# Side-chain swaps in a nanobody against a Listeriaceae effector binding protein domain

The target is an integron-associated effector binding protein domain-containing protein from Listeriaceae, possibly a single domain of it.

Target sequence: MKNKDIFLISETRTNNFTDPDVAVKIGGLWGQAQKYQQEGANFYGIYADYESDYKGDYTVSVASSFCPFKEAKTISIPAQKYHAFPVEKDVFATWQEIWKTELDRSYLFDYEEYSADGSIQIYIGLNT

Starting nanobody, numbered sequentially along the chain: EVQLVESGGGLVQAGGSLRLSCVASGIDLSDYSLAWYRQPPGNERDWVATIEFFATNYADSVKGRFTVSRDNAKNTLYLQMNSLEPEDTATYYCWDYYHDIWGQGTLVTVSS

The two are predicted to dock like this:
């Protein structure tokens, strides 16, 4: 497996259970990303730097396959094993499915890929 | 306080069209994914469509007939419903799953 380089647009640190602003923070990242929309671009929702598991603090980032502005930082998607979940209804429902699925999650790097063709996949990092 | 208010429902003959609106306040719609659901009389709510940031998904039963769009300047989500069938009769709701907020619903009745 190869590392994949993508370009950071914005990111924030949050916690699903202790941060009362989690929804506003995540929504704000996606709102900023919309000004960089262009044909052929993929967009990524990234969940990394987990303090522990899903109950801990994590960094959420939004990134794109193209360089959105000068000196944009790159993110390397780690070459780990992933379980792919295609999004058929919506991202929220797919995360609910993931949480009910027995997976040996690494909690290193998980991502949502919004492809230029309109499809969405969620990749969950696994232990080897 | 986040609020969602649906409108545009009514009585329409089979084969007709309606456009539903969902006006948001307390949030900026450009920052969130939103969904349309419907509840037929005496039944549970069924998923209709979701608009994500860079994608839109539809239930098979409405694909090709319904179109979701948004107007960020008006902070409004739309559902354009074409080729309506009696089975489309339901109360239609918009839903913000980040805040788990539903609108009050708007009734669509499709007569045969």
């Amino acid at each position: 497996m190869k590392n994949k380089d993508i370009f950071l647009i914005s990111e924030t640190r949050t916690n699903n259970f202790t941060d009362p602003d989690v929804a506003v923070k995540i929504g704000g990242l996606w709102g900023q990303a919309q000004k960089y929309q262009q044909e052929g671009a993929n967009f990524y929702g990234i969940y990394a730097d987990y303090e522990s598991d899903y109950k801990g603090d994590y960094t959420v980032s939004v990134a794109s396959s193209f360089c959105p502005f000068k000196e944009a930082k790159t993110i390397s998607i780690p070459a780990q094993k992933y379980h792919a979940f295609p999004v058929e209804k919506d991202v929220f429902a797919t995360w609910q499915e993931i949480w009910k699925t027995e997976l040996d999650r690494s909690y290193l790097f998980d991502y949502e890929e919004y492809s230029a063709d309109g499809s969405i996949q969620i990749y969950i990092g696994l232990n080897t | 306080e986040v609020q969602l208010v649906e409108s545009g429902g009514g009585l329409v003959q089979a084969g007709g069209s309606l456009r539903l609106s969902c006006v948001a306040s307390g949030i900026d719609l450009s920052d969130y994914s939103l969904a349309w659901y419907r509840q037929p009389p005496g039944n549970e709510r069924d998923w209709v469509a979701t608009i994500e940031f860079f994608a839109t998904n539809y239930a098979d039963s409405v694909k090709g007939r319904f179109t979701v769009s948004r107007d960020n300047a008006k902070n409004t989500l739309y559902l354009q419903m074409n080729s309506l069938e009696p089975e489309d009769t339901a109360t239609y709701y918009c839903w913000d799953y980040y805040h788990d907020i539903w609108g009050q619903g708007t009734l669509v009745t499709v007569s045969s």

All structures and effects on binding are computed predictions rather than measurements.

## T50N

The first design evaluates T50N. It is predicted to bind far more weakly than the parent (the best design so far, here the starting nanobody). T50, in the binder's CDR2, rests against target loop residue D90 and hydrogen-bonds to it. With asparagine, the binder cannot be placed reliably on the target. Asparagine can also form hydrogen bonds, so threonine's compact, branched shape may be what matters. T50 is kept.

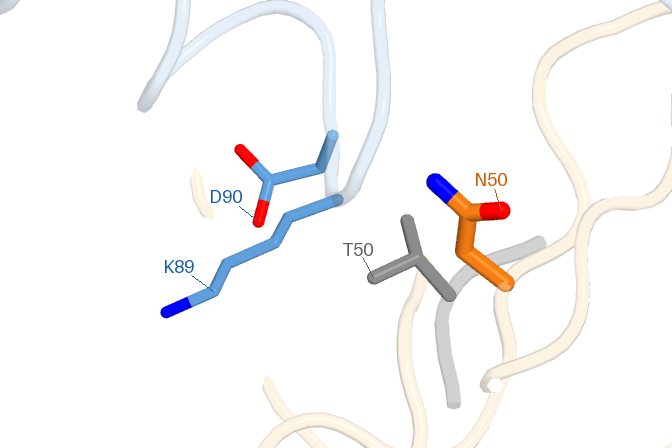
T50N beside target K89 and D90, with the old side chain in gray, the new one in orange and target residues in blue. Here and below, any dashes link polar atoms that lie close in one sampled model; the text counts only contacts that most of the models share.

## H99F

Computationally, the binder carrying H99F binds favorably compared with the parent. Histidine at this CDR3 position lies against target helix residue A23, and phenylalanine keeps the same partner. A nonpolar ring plausibly suits the alanine methyl group better than a polar imidazole does. This design becomes the parent.

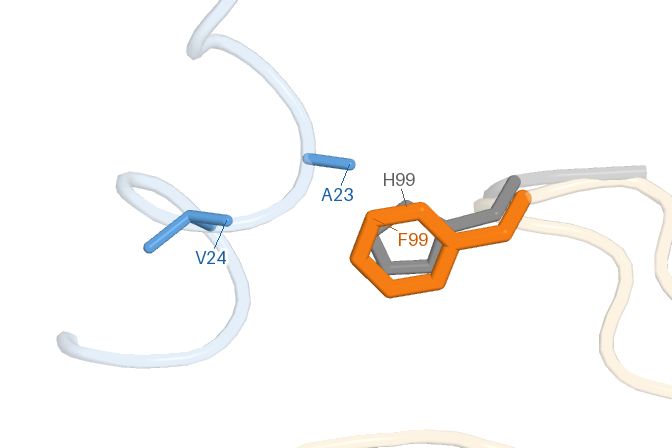
H99F with target A23 and V24.

## F53L

The predicted effect of F53L on binding is negative. In CDR2, F53 touches two aromatic target residues, W30 on a helix and Y114 on a strand. Leucine retains W30 and picks up Q34 but loses Y114. Spanning helix and strand appears to need the larger, flat ring, and F53 stays.

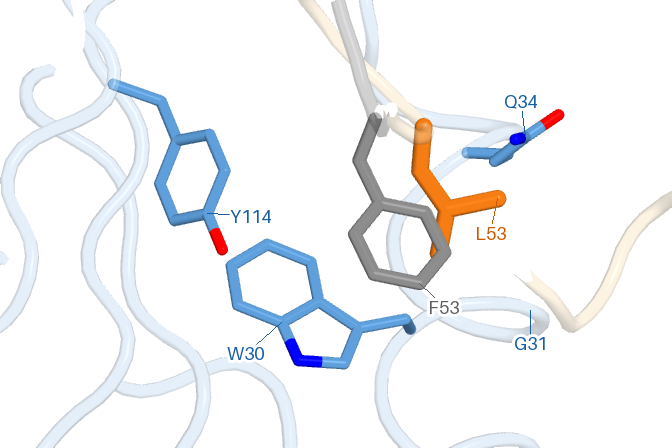
F53L among target W30, G31, Q34 and Y114.

## N57L

The next design tests N57L and is predicted to bind about as strongly as the parent. N57 in CDR2 only grazes the target loop at V87, E88 and K89. Leucine settles against K89, while binder E52 loses its packing with target D90. The gain and loss may offset each other, and the parent is unchanged.

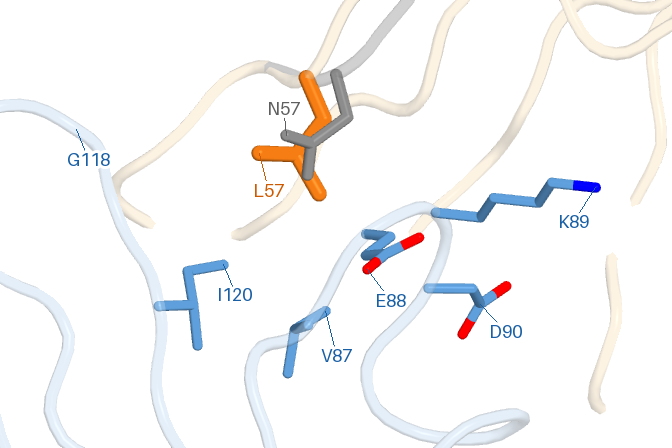
N57L near target V87, E88, K89 and D90.

## A55P

In the calculations, the binder carrying A55P binds very unfavorably compared with the parent. A55 in CDR2 fits against target strand residues G118 and I120, whereas the proline variant has no dependable bound arrangement. Proline restricts the backbone and removes its amide hydrogen, either of which could disrupt this close approach. The swap is discarded.

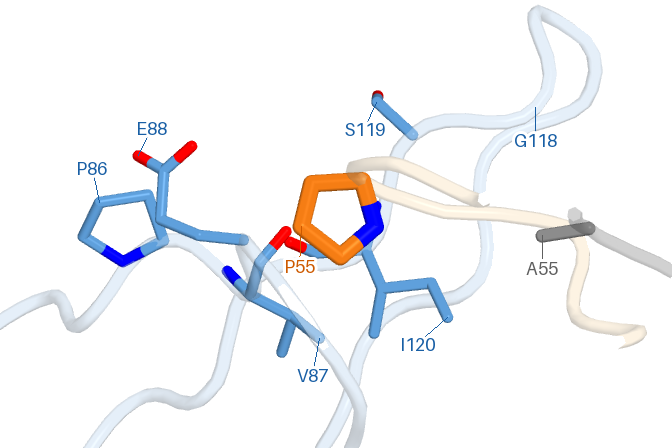
A55P, with the variant laid onto the earlier design's pose, near target G118, S119 and I120.

## T50K

The modelled effect of T50K on binding is strongly negative. Threonine lies against target D90 in the parent, and with lysine no credible complex emerges. A positive charge might seem a good match for that aspartate, but the result echoes T50N and suggests that this CDR2 site tolerates extra length poorly. T50 remains.

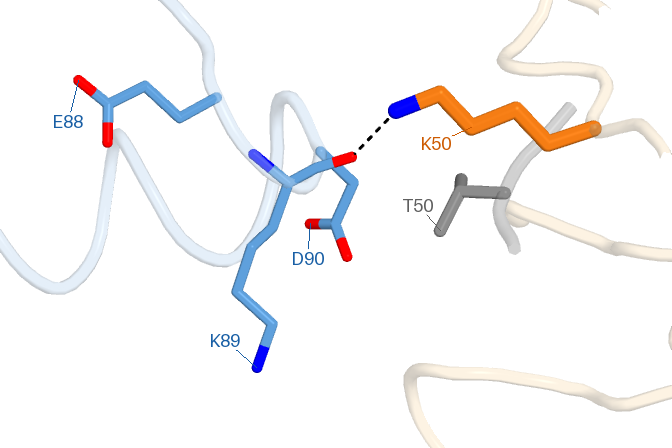
T50K beside target E88, K89 and D90.

## E52F

Evaluation of E52F gives a binder predicted to bind far more weakly than the parent. E52 in CDR2 contacts target D90, V91 and I120 and hydrogen-bonds to the V91 backbone, at the price of placing its negative charge near D90. Phenylalanine removes that charge but cannot supply a side-chain hydrogen bond, and the binder's placement becomes uncertain. The polar anchor probably outweighs the repulsion, and E52 is retained.

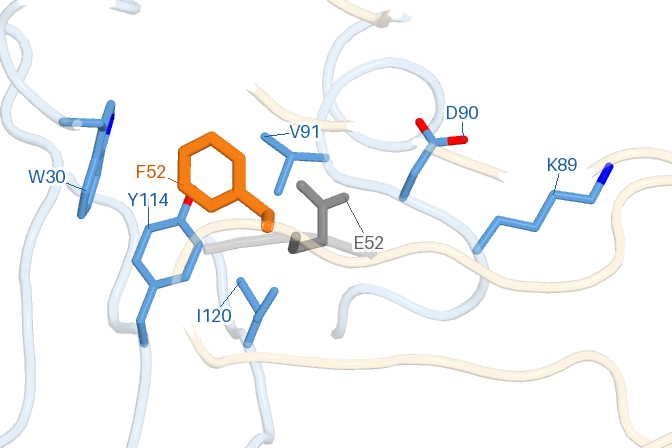
E52F with target W30, D90, V91, Y114 and I120.

## F54I

Computationally, the binder carrying F54I binds less well than the parent. The CDR2 ring of F54 reaches target W30 and Q34 on the helix, Q37 in a loop and F43 on a strand. Isoleucine keeps only Q37. Hydrophobicity alone seems insufficient without the breadth of the ring, so F54 stays.

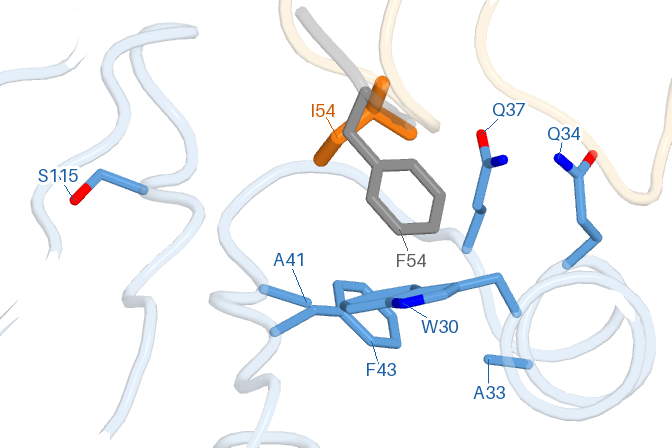
F54I among target W30, Q34, Q37 and F43.

## E52V

E52V has a strongly negative predicted effect on binding. The glutamate's contacts with target D90, V91 and I120 give way to a complex that cannot be modelled with confidence. Since small valine fares as poorly as large phenylalanine, bulk alone is an unlikely cause. Neither can hydrogen-bond to the target V91 backbone through its side chain, which is the more plausible explanation. The parent keeps E52.

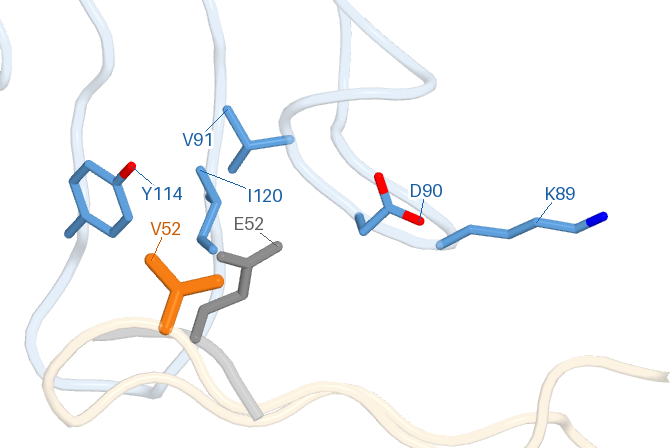
E52V with target K89, D90, V91 and I120.

## D31V

The design with D31V is predicted to bind more strongly than the parent. D31 in CDR1 lies against target helix residue G27, while valine makes no consistent contact with the target. Elsewhere, binder F53 gains target A33, Q34 and Q37, binder F54 loses target W30, and binder E52 no longer holds its charge close to target D90. The benefit may therefore be indirect, arising from a reseating of CDR2 once the charged CDR1 residue is gone. This design is the new parent.

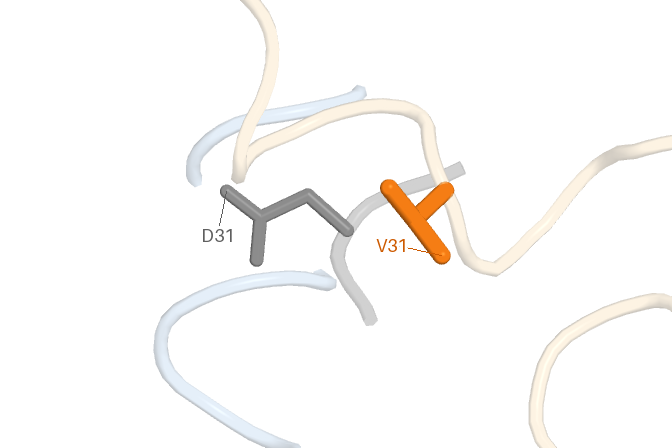
D31V, with the old binder laid onto the new pose and no target residue near enough to be drawn.

## Y32W

In the calculations, the binder carrying Y32W binds comparably to the parent. Y32 in CDR1 touches target G27, and tryptophan extends that contact along the helix to A23 and V24. The wider coverage brings no clear predicted advantage, perhaps because the added contacts are shallow. The swap is not carried forward.

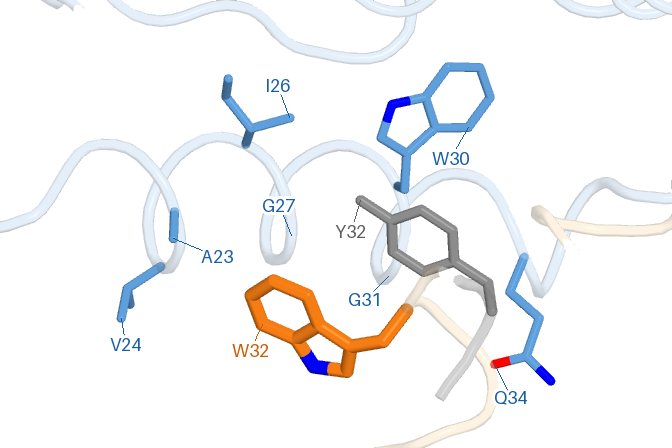
Y32W along target A23, V24, G27 and W30.

## Y32F

The computed effect of Y32F on binding is neutral. Without its hydroxyl, the ring exchanges target G27 for W30 and Y114. Together with Y32W, this suggests that several aromatic residues serve equally well here and that the hydroxyl is dispensable. Y32 stays in the parent.

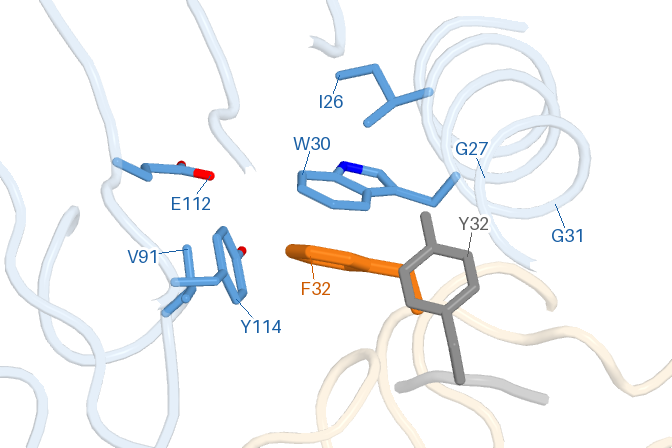
Y32F near target G27, W30 and Y114.

## T56N

Evaluated next, T56N yields a binder predicted to bind far more weakly than the parent. The backbone of T56 in CDR2 hydrogen-bonds to that of target G118, whereas asparagine has no lasting target contact. The neighboring rings also trade partners: binder F53 loses target A33, Q34 and Q37, and binder F54 gains target W30, A33 and Q34. Asparagine may favor a different CDR2 conformation that undoes the arrangement seen after D31V. The swap is dropped.

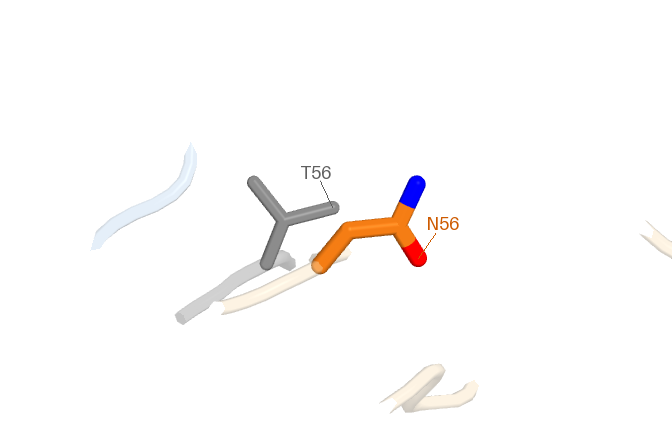
T56N, with no target residue close enough to appear.

## N57S

Computationally, the binder carrying N57S binds unfavorably compared with the parent. In the current parent, N57 rests against target E88 and K89, which serine only brushes. Because leucine is tolerated at this position, reach seems to matter more than polarity. N57 is kept.

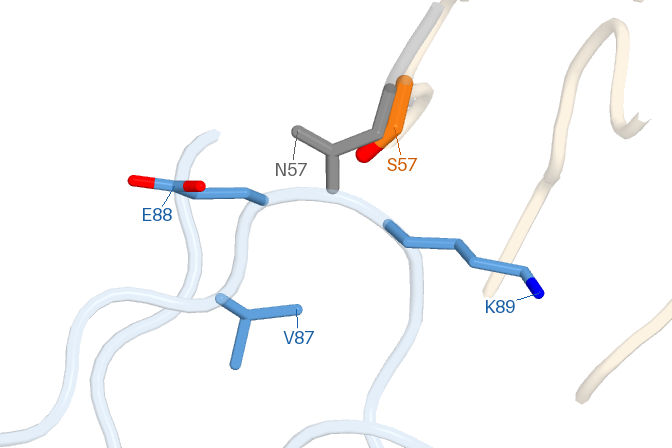
N57S beside target V87, E88 and K89.

## F53T

The predicted effect of F53T on binding is strongly negative. F53 now contacts target W30, A33, Q34, Q37, F43 and Y114, of which threonine keeps only W30 and Q34. The binder shifts on the target, bringing its W95 against target F92. It also loses the hydrogen bonds from its Y37 and T50 to target K89, and the contact between its E52 and target I120. As with F53L, a smaller side chain appears unable to bridge helix and strands, and F53 remains.

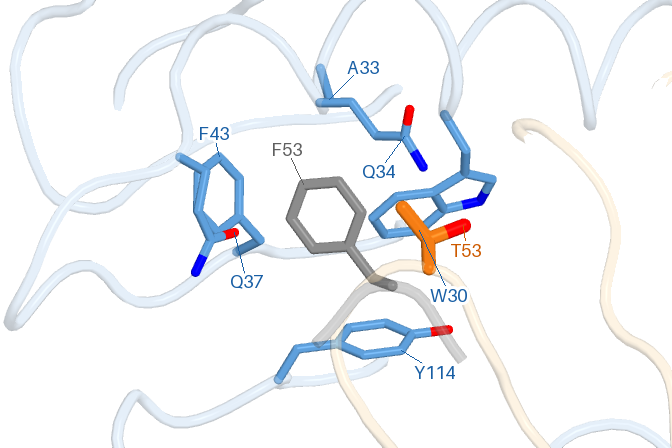
F53T among target W30, A33, Q34, Q37, F43 and Y114.

## T56K

The design testing T56K is predicted to bind about as strongly as the parent. The backbone hydrogen bond from binder T56 to target G118 is replaced by a glancing contact. Loss of this bond alone is thus unlikely to explain the large penalty of T56N, which may instead reflect the rearranged rings in that design. The parent keeps T56.

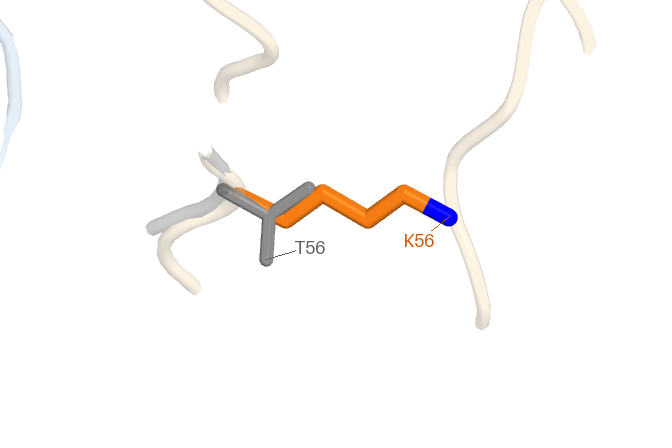
T56K, with no target residue within drawing range.

## L34T

In the calculations, the binder carrying L34T binds favorably compared with the parent. Neither leucine nor threonine at this CDR1 position touches the target consistently. Binder F99 loses a contact with target V24, and the charge of binder E52 again lies close to target D90. These contacts do not explain the gain, though an effect on how the binder's loops are supported is possible. The swap is carried forward.

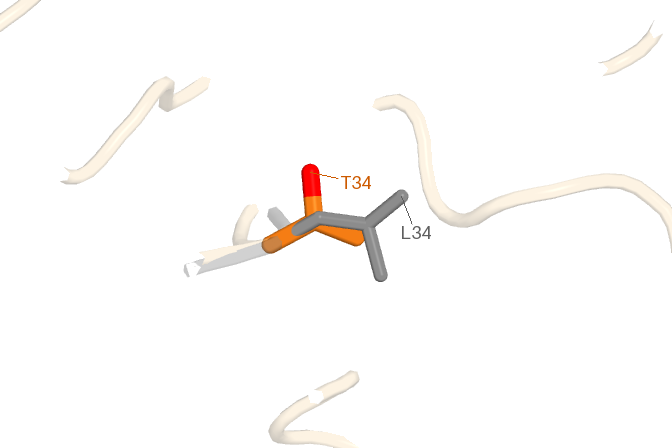
L34T, with no target residue near enough to be shown.

## The final design

The best design combines H99F, D31V and L34T. It is predicted to bind far more strongly than the starting nanobody, and its interface is modelled with confidence.

Final sequence: EVQLVESGGGLVQAGGSLRLSCVASGIDLSVYSTAWYRQPPGNERDWVATIEFFATNYADSVKGRFTVSRDNAKNTLYLQMNSLEPEDTATYYCWDYYFDIWGQGTLVTVSS

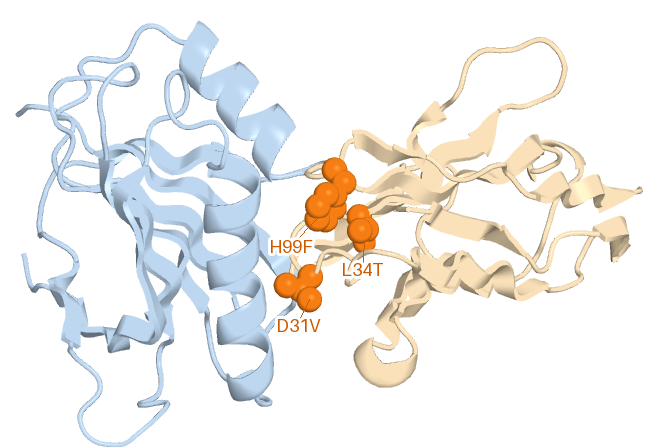
The whole final complex, with the target in pale blue, the binder in pale orange and side chains that differ from the start as orange spheres.

## What this target wants from a binder

The predictions favor an interface carried by CDR2. Binder positions 53 and 54 are best served by aromatic rings: in the final design F53 covers target W30, A33, Q34, F43 and Y114, and F54 covers target Q37, F43, Y114, S115, A116 and G118. Position 52 favors glutamate, which hydrogen-bonds to the target V91 backbone despite the nearby D90. Position 50 favors threonine, although it has no clear target contact in the final model. A small A55 fits against target G118 and I120, position 56 accepts threonine or lysine, and position 57 needs enough length to reach target K89.

Around this core, the predictions favor valine over aspartate at binder position 31, which ends up against target G31 and Q34, and accept any of the tested aromatics at 32. They also favor threonine at 34 and phenylalanine at 99, though neither has a clear target contact in the final model. Binder Y37 and W47 engage target K89, while binder N72, Y97 and Y98 meet target Q34, F92 and A23, respectively. None of these supporting residues is tested by a swap.

The changes to avoid in the binder, according to the predictions, are smaller non-aromatic residues at 53 or 54, hydrophobic replacements at 52, asparagine or lysine at 50, proline at 55, asparagine at 56 and serine at 57.